Engineer: The target is a bacterial toxin of the BrnT family, and the binder is a nanobody, numbered sequentially along its chain.

Target: MKFVWDEHKNQINIKKHGVSFDEAKEVFDGSPLVYFDVDSSLNEDRYIAIGFSGARLLAVAFVNRDAGTTRIISARKALKSEEKRYGRGY

Starting nanobody: QVQLVESGGGLVQPGGSLRLSCVASGFTLSDYDMNWFRQAPGKEREFVAGVLANWGLTYYADSVKGRFTVSRDDAKNTVYLQMNSLKPEDTGVYYCKRSEDNRGGSLWGQGTQVTVSS

Folding the sequences together gives this model.
Amino acid sequence: MKFVWDEHKNQINIKKHGVSFDEAKEVFDGSPLVYFDVDSSLNEDRYIAIGFSGARLLAVAFVNRDAGTTRIISARKALKSEEKRYGRGY
Amino acid sequence: QVQLVESGGGLVQPGGSLRLSCVASGFTLSDYDMNWFRQAPGKEREFVAGVLANWGLTYYADSVKGRFTVSRDDAKNTVYLQMNSLKPEDTGVYYCKRSEDNRGGSLWGQGTQVTVSS
């Protein structure tokens, strides 16, 4: 499993959301809830993973490119609606 | 040449079941996210269900969750959509889509018609 990202986007994400992409990749070590991001899937298929990075629940936007590579686009704390969705398992 | 070919569509009564198949040629299906979309007459194409290349995790639109199951058979280079408890609102052309490669090209099948009617 490989993770890639734009380092400039990582710095913007840390400043804006308080979440690094290094922390965000931890979501994929657990059992995240994944869904297709209809609103963001314009030119490529984009997904949201909802899962824990240690003690906090994150929403991580990502795409997959060729087998074995996951590109992290953005990460933030989960919204209340996403917490409910995660608790339901769907 | 690379292509996706859907099959398994047809006319079915409400409450019935169908299994769609999408056979990939010219590439290894498991290297890509594979997604099912559908389009009803006069409506935009909408996401239905899919499976990620990595982890093999599956995901579903809310309207089909609990009723549809996506699966992948790597040996047959095929992705399936098992559709149970079909409703008239499930009627449409179902398309299989391979995610973009590093060159930016996604791949669509030609579609298979599913009609749910009495």

What is the site like?

Analyst: It centres on target strands carrying V34, F36, Y47 and F62, bordered by charged residues such as D45, R65 and D66. All structures and binding effects here are computed predictions, not measurements.

Engineer: The first round is L52->D in the nanobody's CDR2, where leucine rests on target V34, Y47 and F62. Upgrade or downgrade?

Analyst: A large predicted downgrade, with no reliable binding pose. Burying a charge in that hydrophobic patch is probably costly.

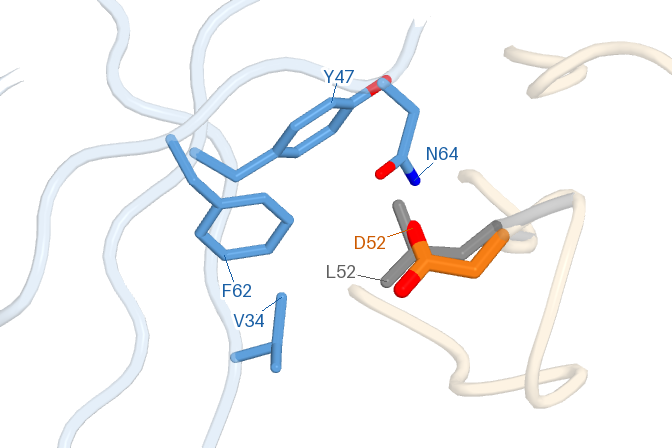
L52->D overlaid on the earlier pose near V34, Y47 and F62, with the old side chain gray, the new one orange and target residues blue. Throughout, dashed lines are the polar contacts of just the one model drawn; the text follows the consensus of the predictions, so the two can differ.

Engineer: In CDR3, E100 forms a salt bridge with target R65 but presses against the like-charged E44. Does E100->K outperform the working design?

Analyst: Yes, by a wide predicted margin, so it is carried forward. Lysine only grazes target N43 and N64, while binder S99 gains packing and a hydrogen bond with D45. A positive charge may suit this acidic edge.

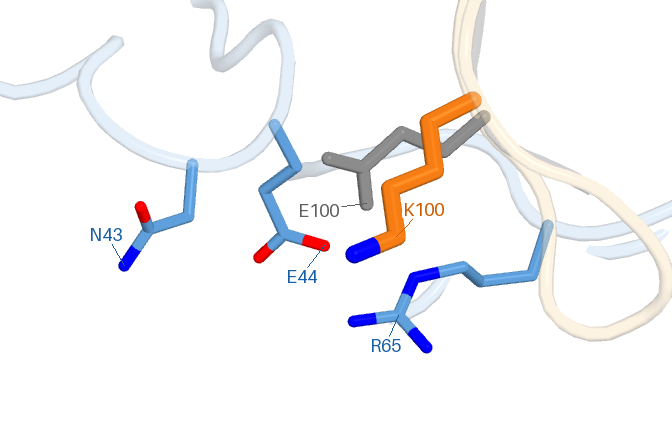
E100->K near target N43, E44 and R65.

Engineer: Next come N54->D, L57->I and K100->R. N54 touches target M1 and hydrogen-bonds to N64, G68 and T70, while L57 lies on P32 and V34. Likely stickier?

Analyst: No, likely far less sticky. D54 loses the bonds to N64 and T70, I57 keeps leucine's partners, and R100 meets E44 but approaches the positive R65. Lost bonds or repulsion could be responsible, but no replacement is isolated.

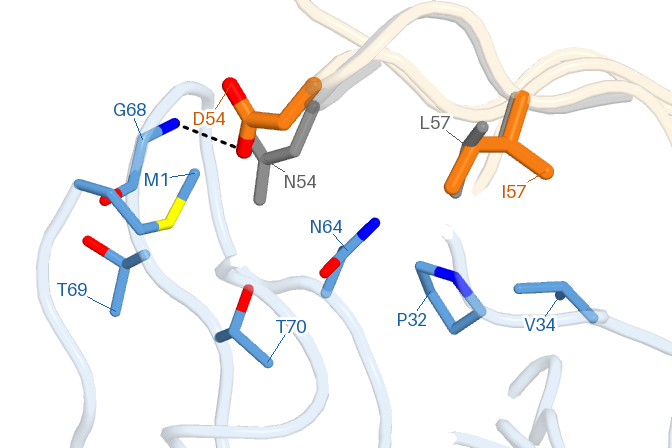
N54->D and L57->I near target M1, P32, V34, N64, G68 and T70.

Engineer: Binder D101 sits near another acid, target D66. Is D101->V an upgrade or a downgrade?

Analyst: Neither; it is a predicted sideways move and is not kept. Valine only brushes R65 and D66, and the repulsion it removes apparently matters little.

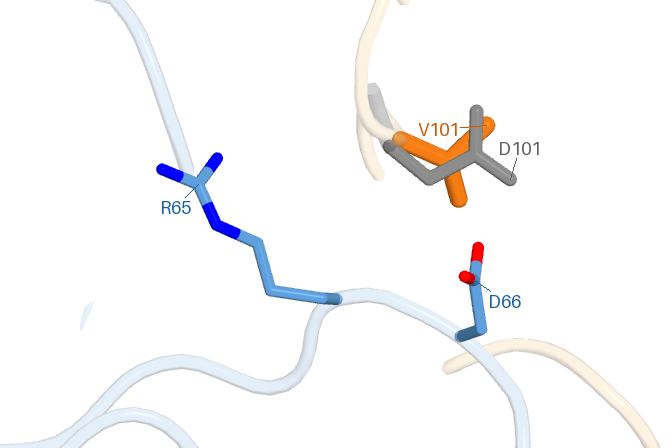
D101->V beside target R65 and D66.

Engineer: Take W55->V, G56->P and K100->E. W55 covers target M1, F28 and T70, G56 has no lasting contact, and K100 grazes N43 and N64. Does this beat the working design?

Analyst: No, it is predicted to underperform badly, with no dependable pose. It reverses the helpful lysine replacement, though losing the aromatic ring or stiffening the loop could also hurt.

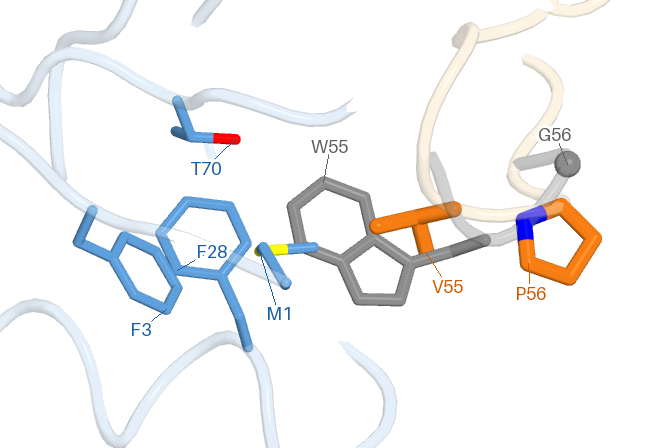
W55->V and G56->P near target M1, F28 and T70.

Engineer: Now N54->F, W55->R and D101->V, giving up N54's hydrogen bonds, W55's packing and the acid near target D66. Likely stickier?

Analyst: Yes, likely stickier, and all three enter the working design. F54 takes over packing against target M1 and F28, R55 hydrogen-bonds to the G30 backbone, and V101 rests on R65. Binder S99 also bonds to Y47. Since D101->V alone is neutral, the CDR2 pair plausibly contributes, but the credit cannot be divided.

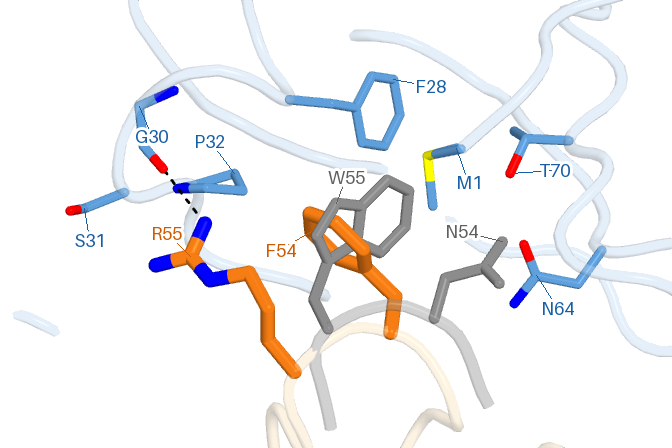
N54->F and W55->R near target M1, F28 and G30.

Engineer: L52 still sits on target V34, Y47 and F62. Is L52->F an upgrade or a downgrade?

Analyst: A steep downgrade in the prediction. The ring reaches the same partners, but despite new hydrogen bonds elsewhere, binder D33 loses target Y47 and F54 loses F28. The extra bulk probably displaces its neighbours.

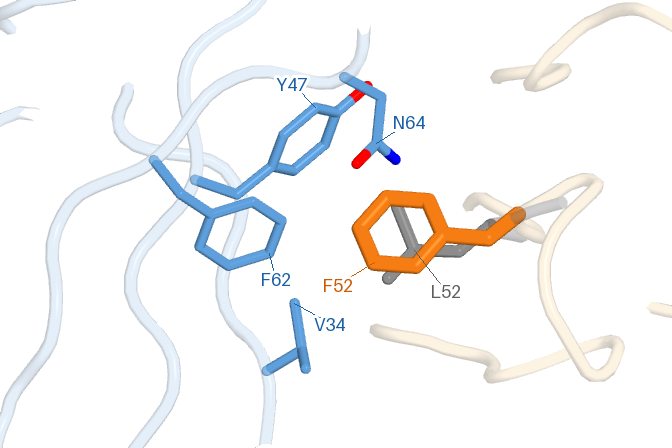
L52->F against target V34, Y47 and F62.

Engineer: F54 lies against target M1 and F28. Does F54->I outperform the working design?

Analyst: No, its computed binding is much weaker. Isoleucine keeps both partners and adds F3, so the contacts don't explain the drop. A flat ring may simply fit better.

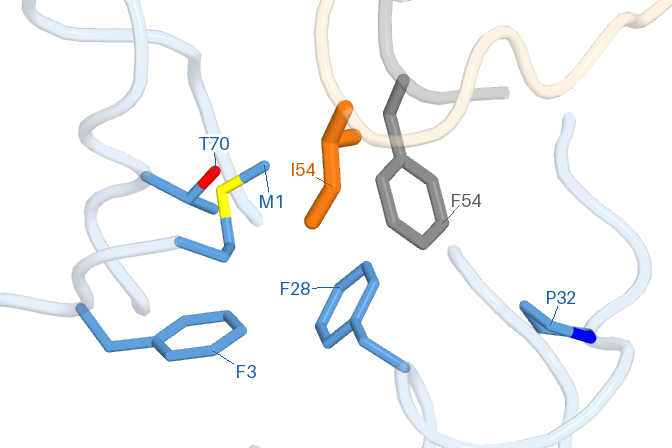
F54->I near target M1, F3 and F28.

Engineer: This round combines F54->I with Y59->K and N102->F. Y59 lies across target V34, F36 and Y47, and N102 touches R65 and hydrogen-bonds to D66. Likely stickier?

Analyst: No, likely much less sticky, and no convincing pose emerges. F54->I is already harmful alone, so the others cannot be judged, although lysine seems ill suited to that hydrophobic surface.

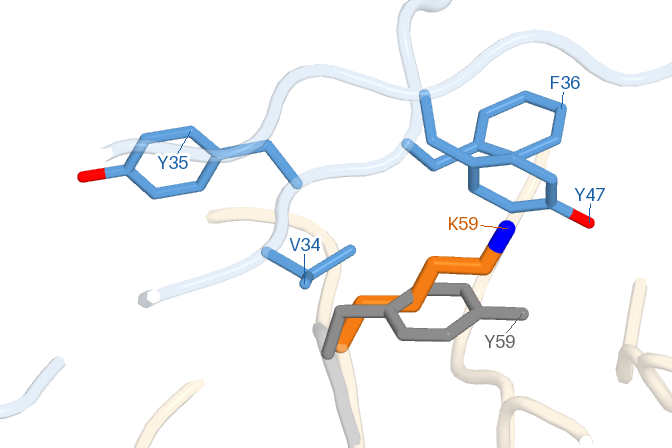
Y59->K overlaid on the earlier pose near target V34, F36 and Y47.

Engineer: What about L52->I with T58->L? L52 occupies its hydrophobic patch, and T58 just skims target V34. Upgrade or downgrade?

Analyst: A major predicted downgrade, again without a trustworthy pose. Isoleucine branches closer to the backbone and may fit poorly, but T58->L could equally be responsible.

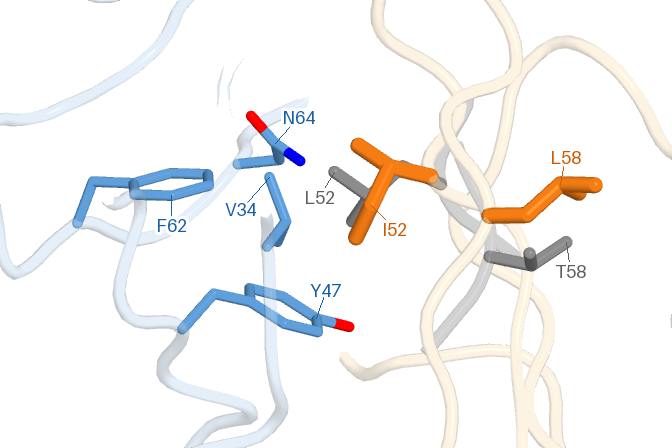
L52->I and T58->L near target V34, Y47 and F62.

Engineer: R103 in CDR3 makes no stable contact with the target. Does R103->S outperform the working design?

Analyst: Yes, it is predicted to, and it is kept. Serine hydrogen-bonds to target D66 through both backbone and side chain. A short polar residue probably lets the loop settle closer.

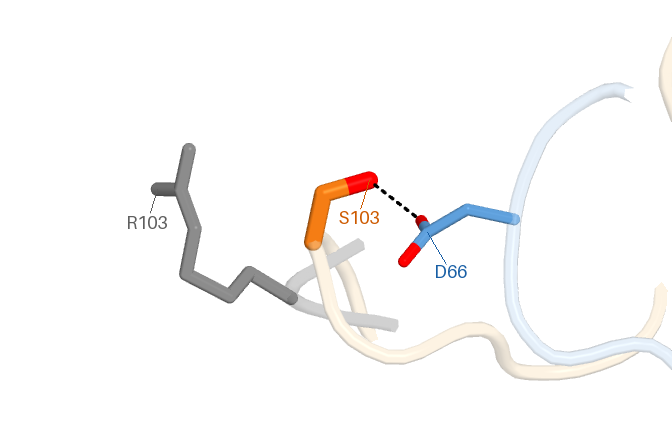
R103->S beside target D66.

Engineer: Then N102->R with S106->I. N102 bonds backbone to backbone with target R65 and also to D66, while S106 has no regular partner. Likely stickier?

Analyst: Yes, likely stickier, and both join the working design. R102 retains the backbone bond, packs against R65 despite their like charges, and forms a salt bridge with D66. I106 only brushes N43. The salt bridge is a plausible cause, though neither replacement is tested alone.

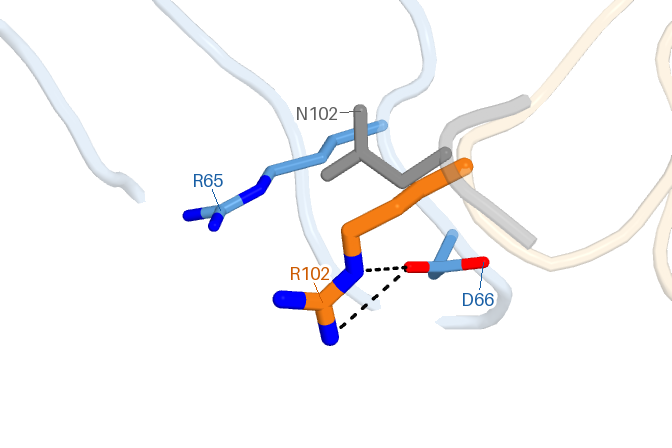
N102->R beside target R65 and D66.

Engineer: In CDR1, D33 nestles against target Y47 and N64 and hydrogen-bonds to both. Is D33->Y an upgrade or a downgrade?

Analyst: A large modelled downgrade. Tyrosine reaches further, to target F62, V63 and T70, but binder L52 loses Y47, L57 loses V34, and Y59 loses F36. The ring seems to lever CDR2 away from its packing.

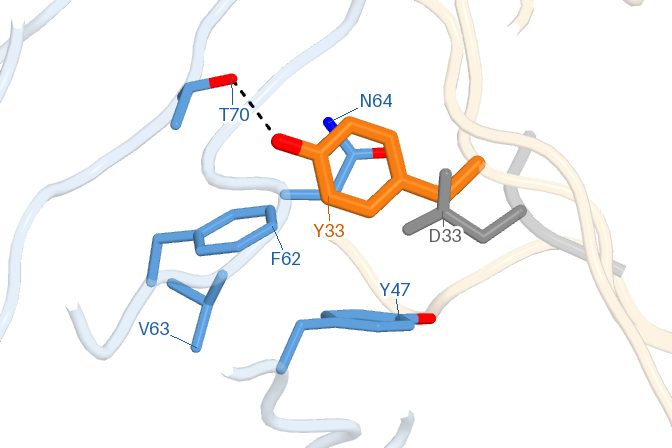
D33->Y among target Y47, F62, V63, N64 and T70.

Engineer: K100 still makes only glancing contact with target N43 and N64. Does K100->S outperform the working design?

Analyst: No, it falls far short in the prediction. Serine finds no lasting partner, and binder S103 loses its bonds to D66. So merely avoiding an acid here seems insufficient; lysine's charge or length may help position CDR3.

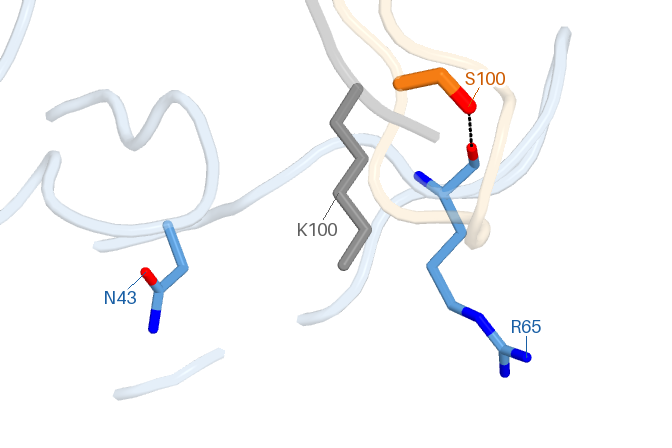
K100->S near target N43 and R65.

Engineer: S103 hydrogen-bonds to target D66. Is S103->G likely to be stickier?

Analyst: No, likely less sticky. Those bonds vanish, and binder R102 stops packing on R65. Smallness alone apparently isn't enough, as glycine lacks the hydroxyl and may loosen the loop.

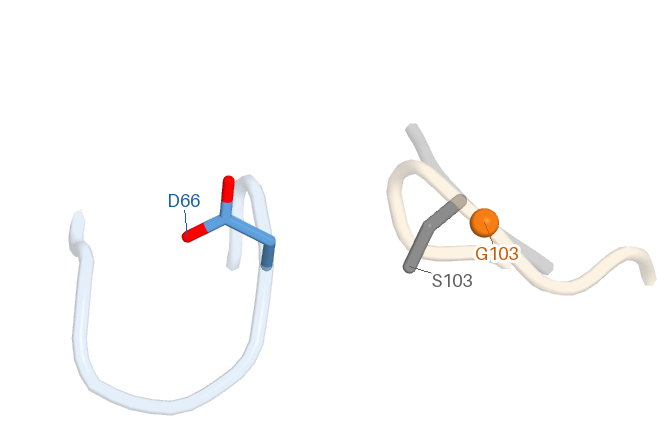
S103->G beside target D66.

Engineer: Consider F54->D, Y59->F and V101->K. F54 contacts target M1 and F28, Y59 spans V34, Y35, F36 and Y47, and V101 touches N64 and R65. Upgrade or downgrade?

Analyst: A big predicted downgrade. D54 hardly reaches M1, F59 keeps tyrosine's partners, and K101 lies against R65 and D66. Binder L52 and L57 both lose V34, and D31 loses A67. Removing the ring at 54 is a likely contributor, though it isn't isolated here.

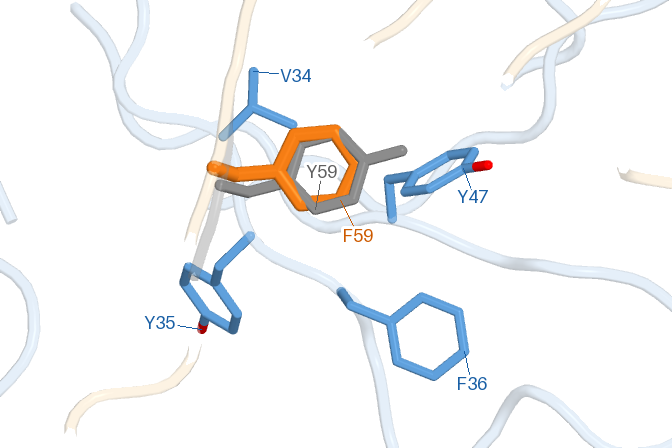
Y59->F against target V34, Y35, F36 and Y47.

Engineer: Which design is best overall?

Analyst: The one carrying N54->F, W55->R, E100->K, D101->V, N102->R, R103->S and S106->I. It has a confidently modelled interface and is predicted to bind far better than the start.

Final nanobody: QVQLVESGGGLVQPGGSLRLSCVASGFTLSDYDMNWFRQAPGKEREFVAGVLAFRGLTYYADSVKGRFTVSRDDAKNTVYLQMNSLKPEDTGVYYCKRSKVRSGGILWGQGTQVTVSS

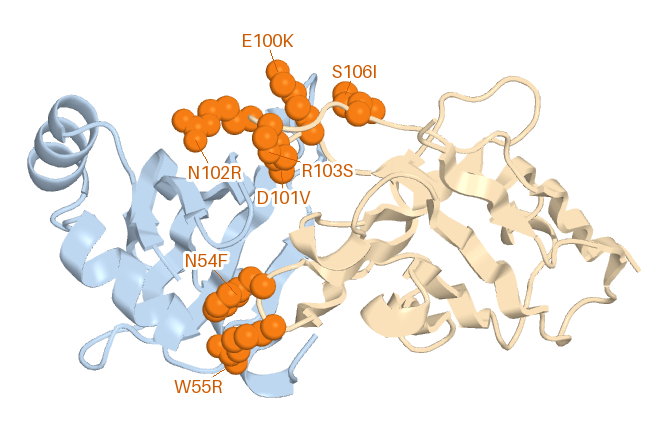
The whole final complex, with the target pale blue, the binder pale orange and side chains that differ from the start as orange spheres.

Engineer: So what does this target want from a binder?

Analyst: The predictions favor closely fitted hydrophobic packing from CDR2: leucine at 52 on target V34, Y47 and F62, and phenylalanine at 54 on M1 and F28. Binder L57 and Y59 extend that surface, R55 bonds to nearby backbone, and a compact D33 bonds to Y47 and N64. Framework F37 and F47 rest on target F36, though they are untested.

In CDR3, they favor polar and positive side chains facing the target's acids: K97 and S99 at D45, lysine at 100 despite its sparse contacts, and R102 and S103 at D66.

They disfavor charge or extra bulk at 52, tyrosine at 33, trading the ring at 54 for isoleucine, glutamate or serine at 100, and glycine at 103. Extra contacts offer little predicted benefit when they come at the expense of the central packing.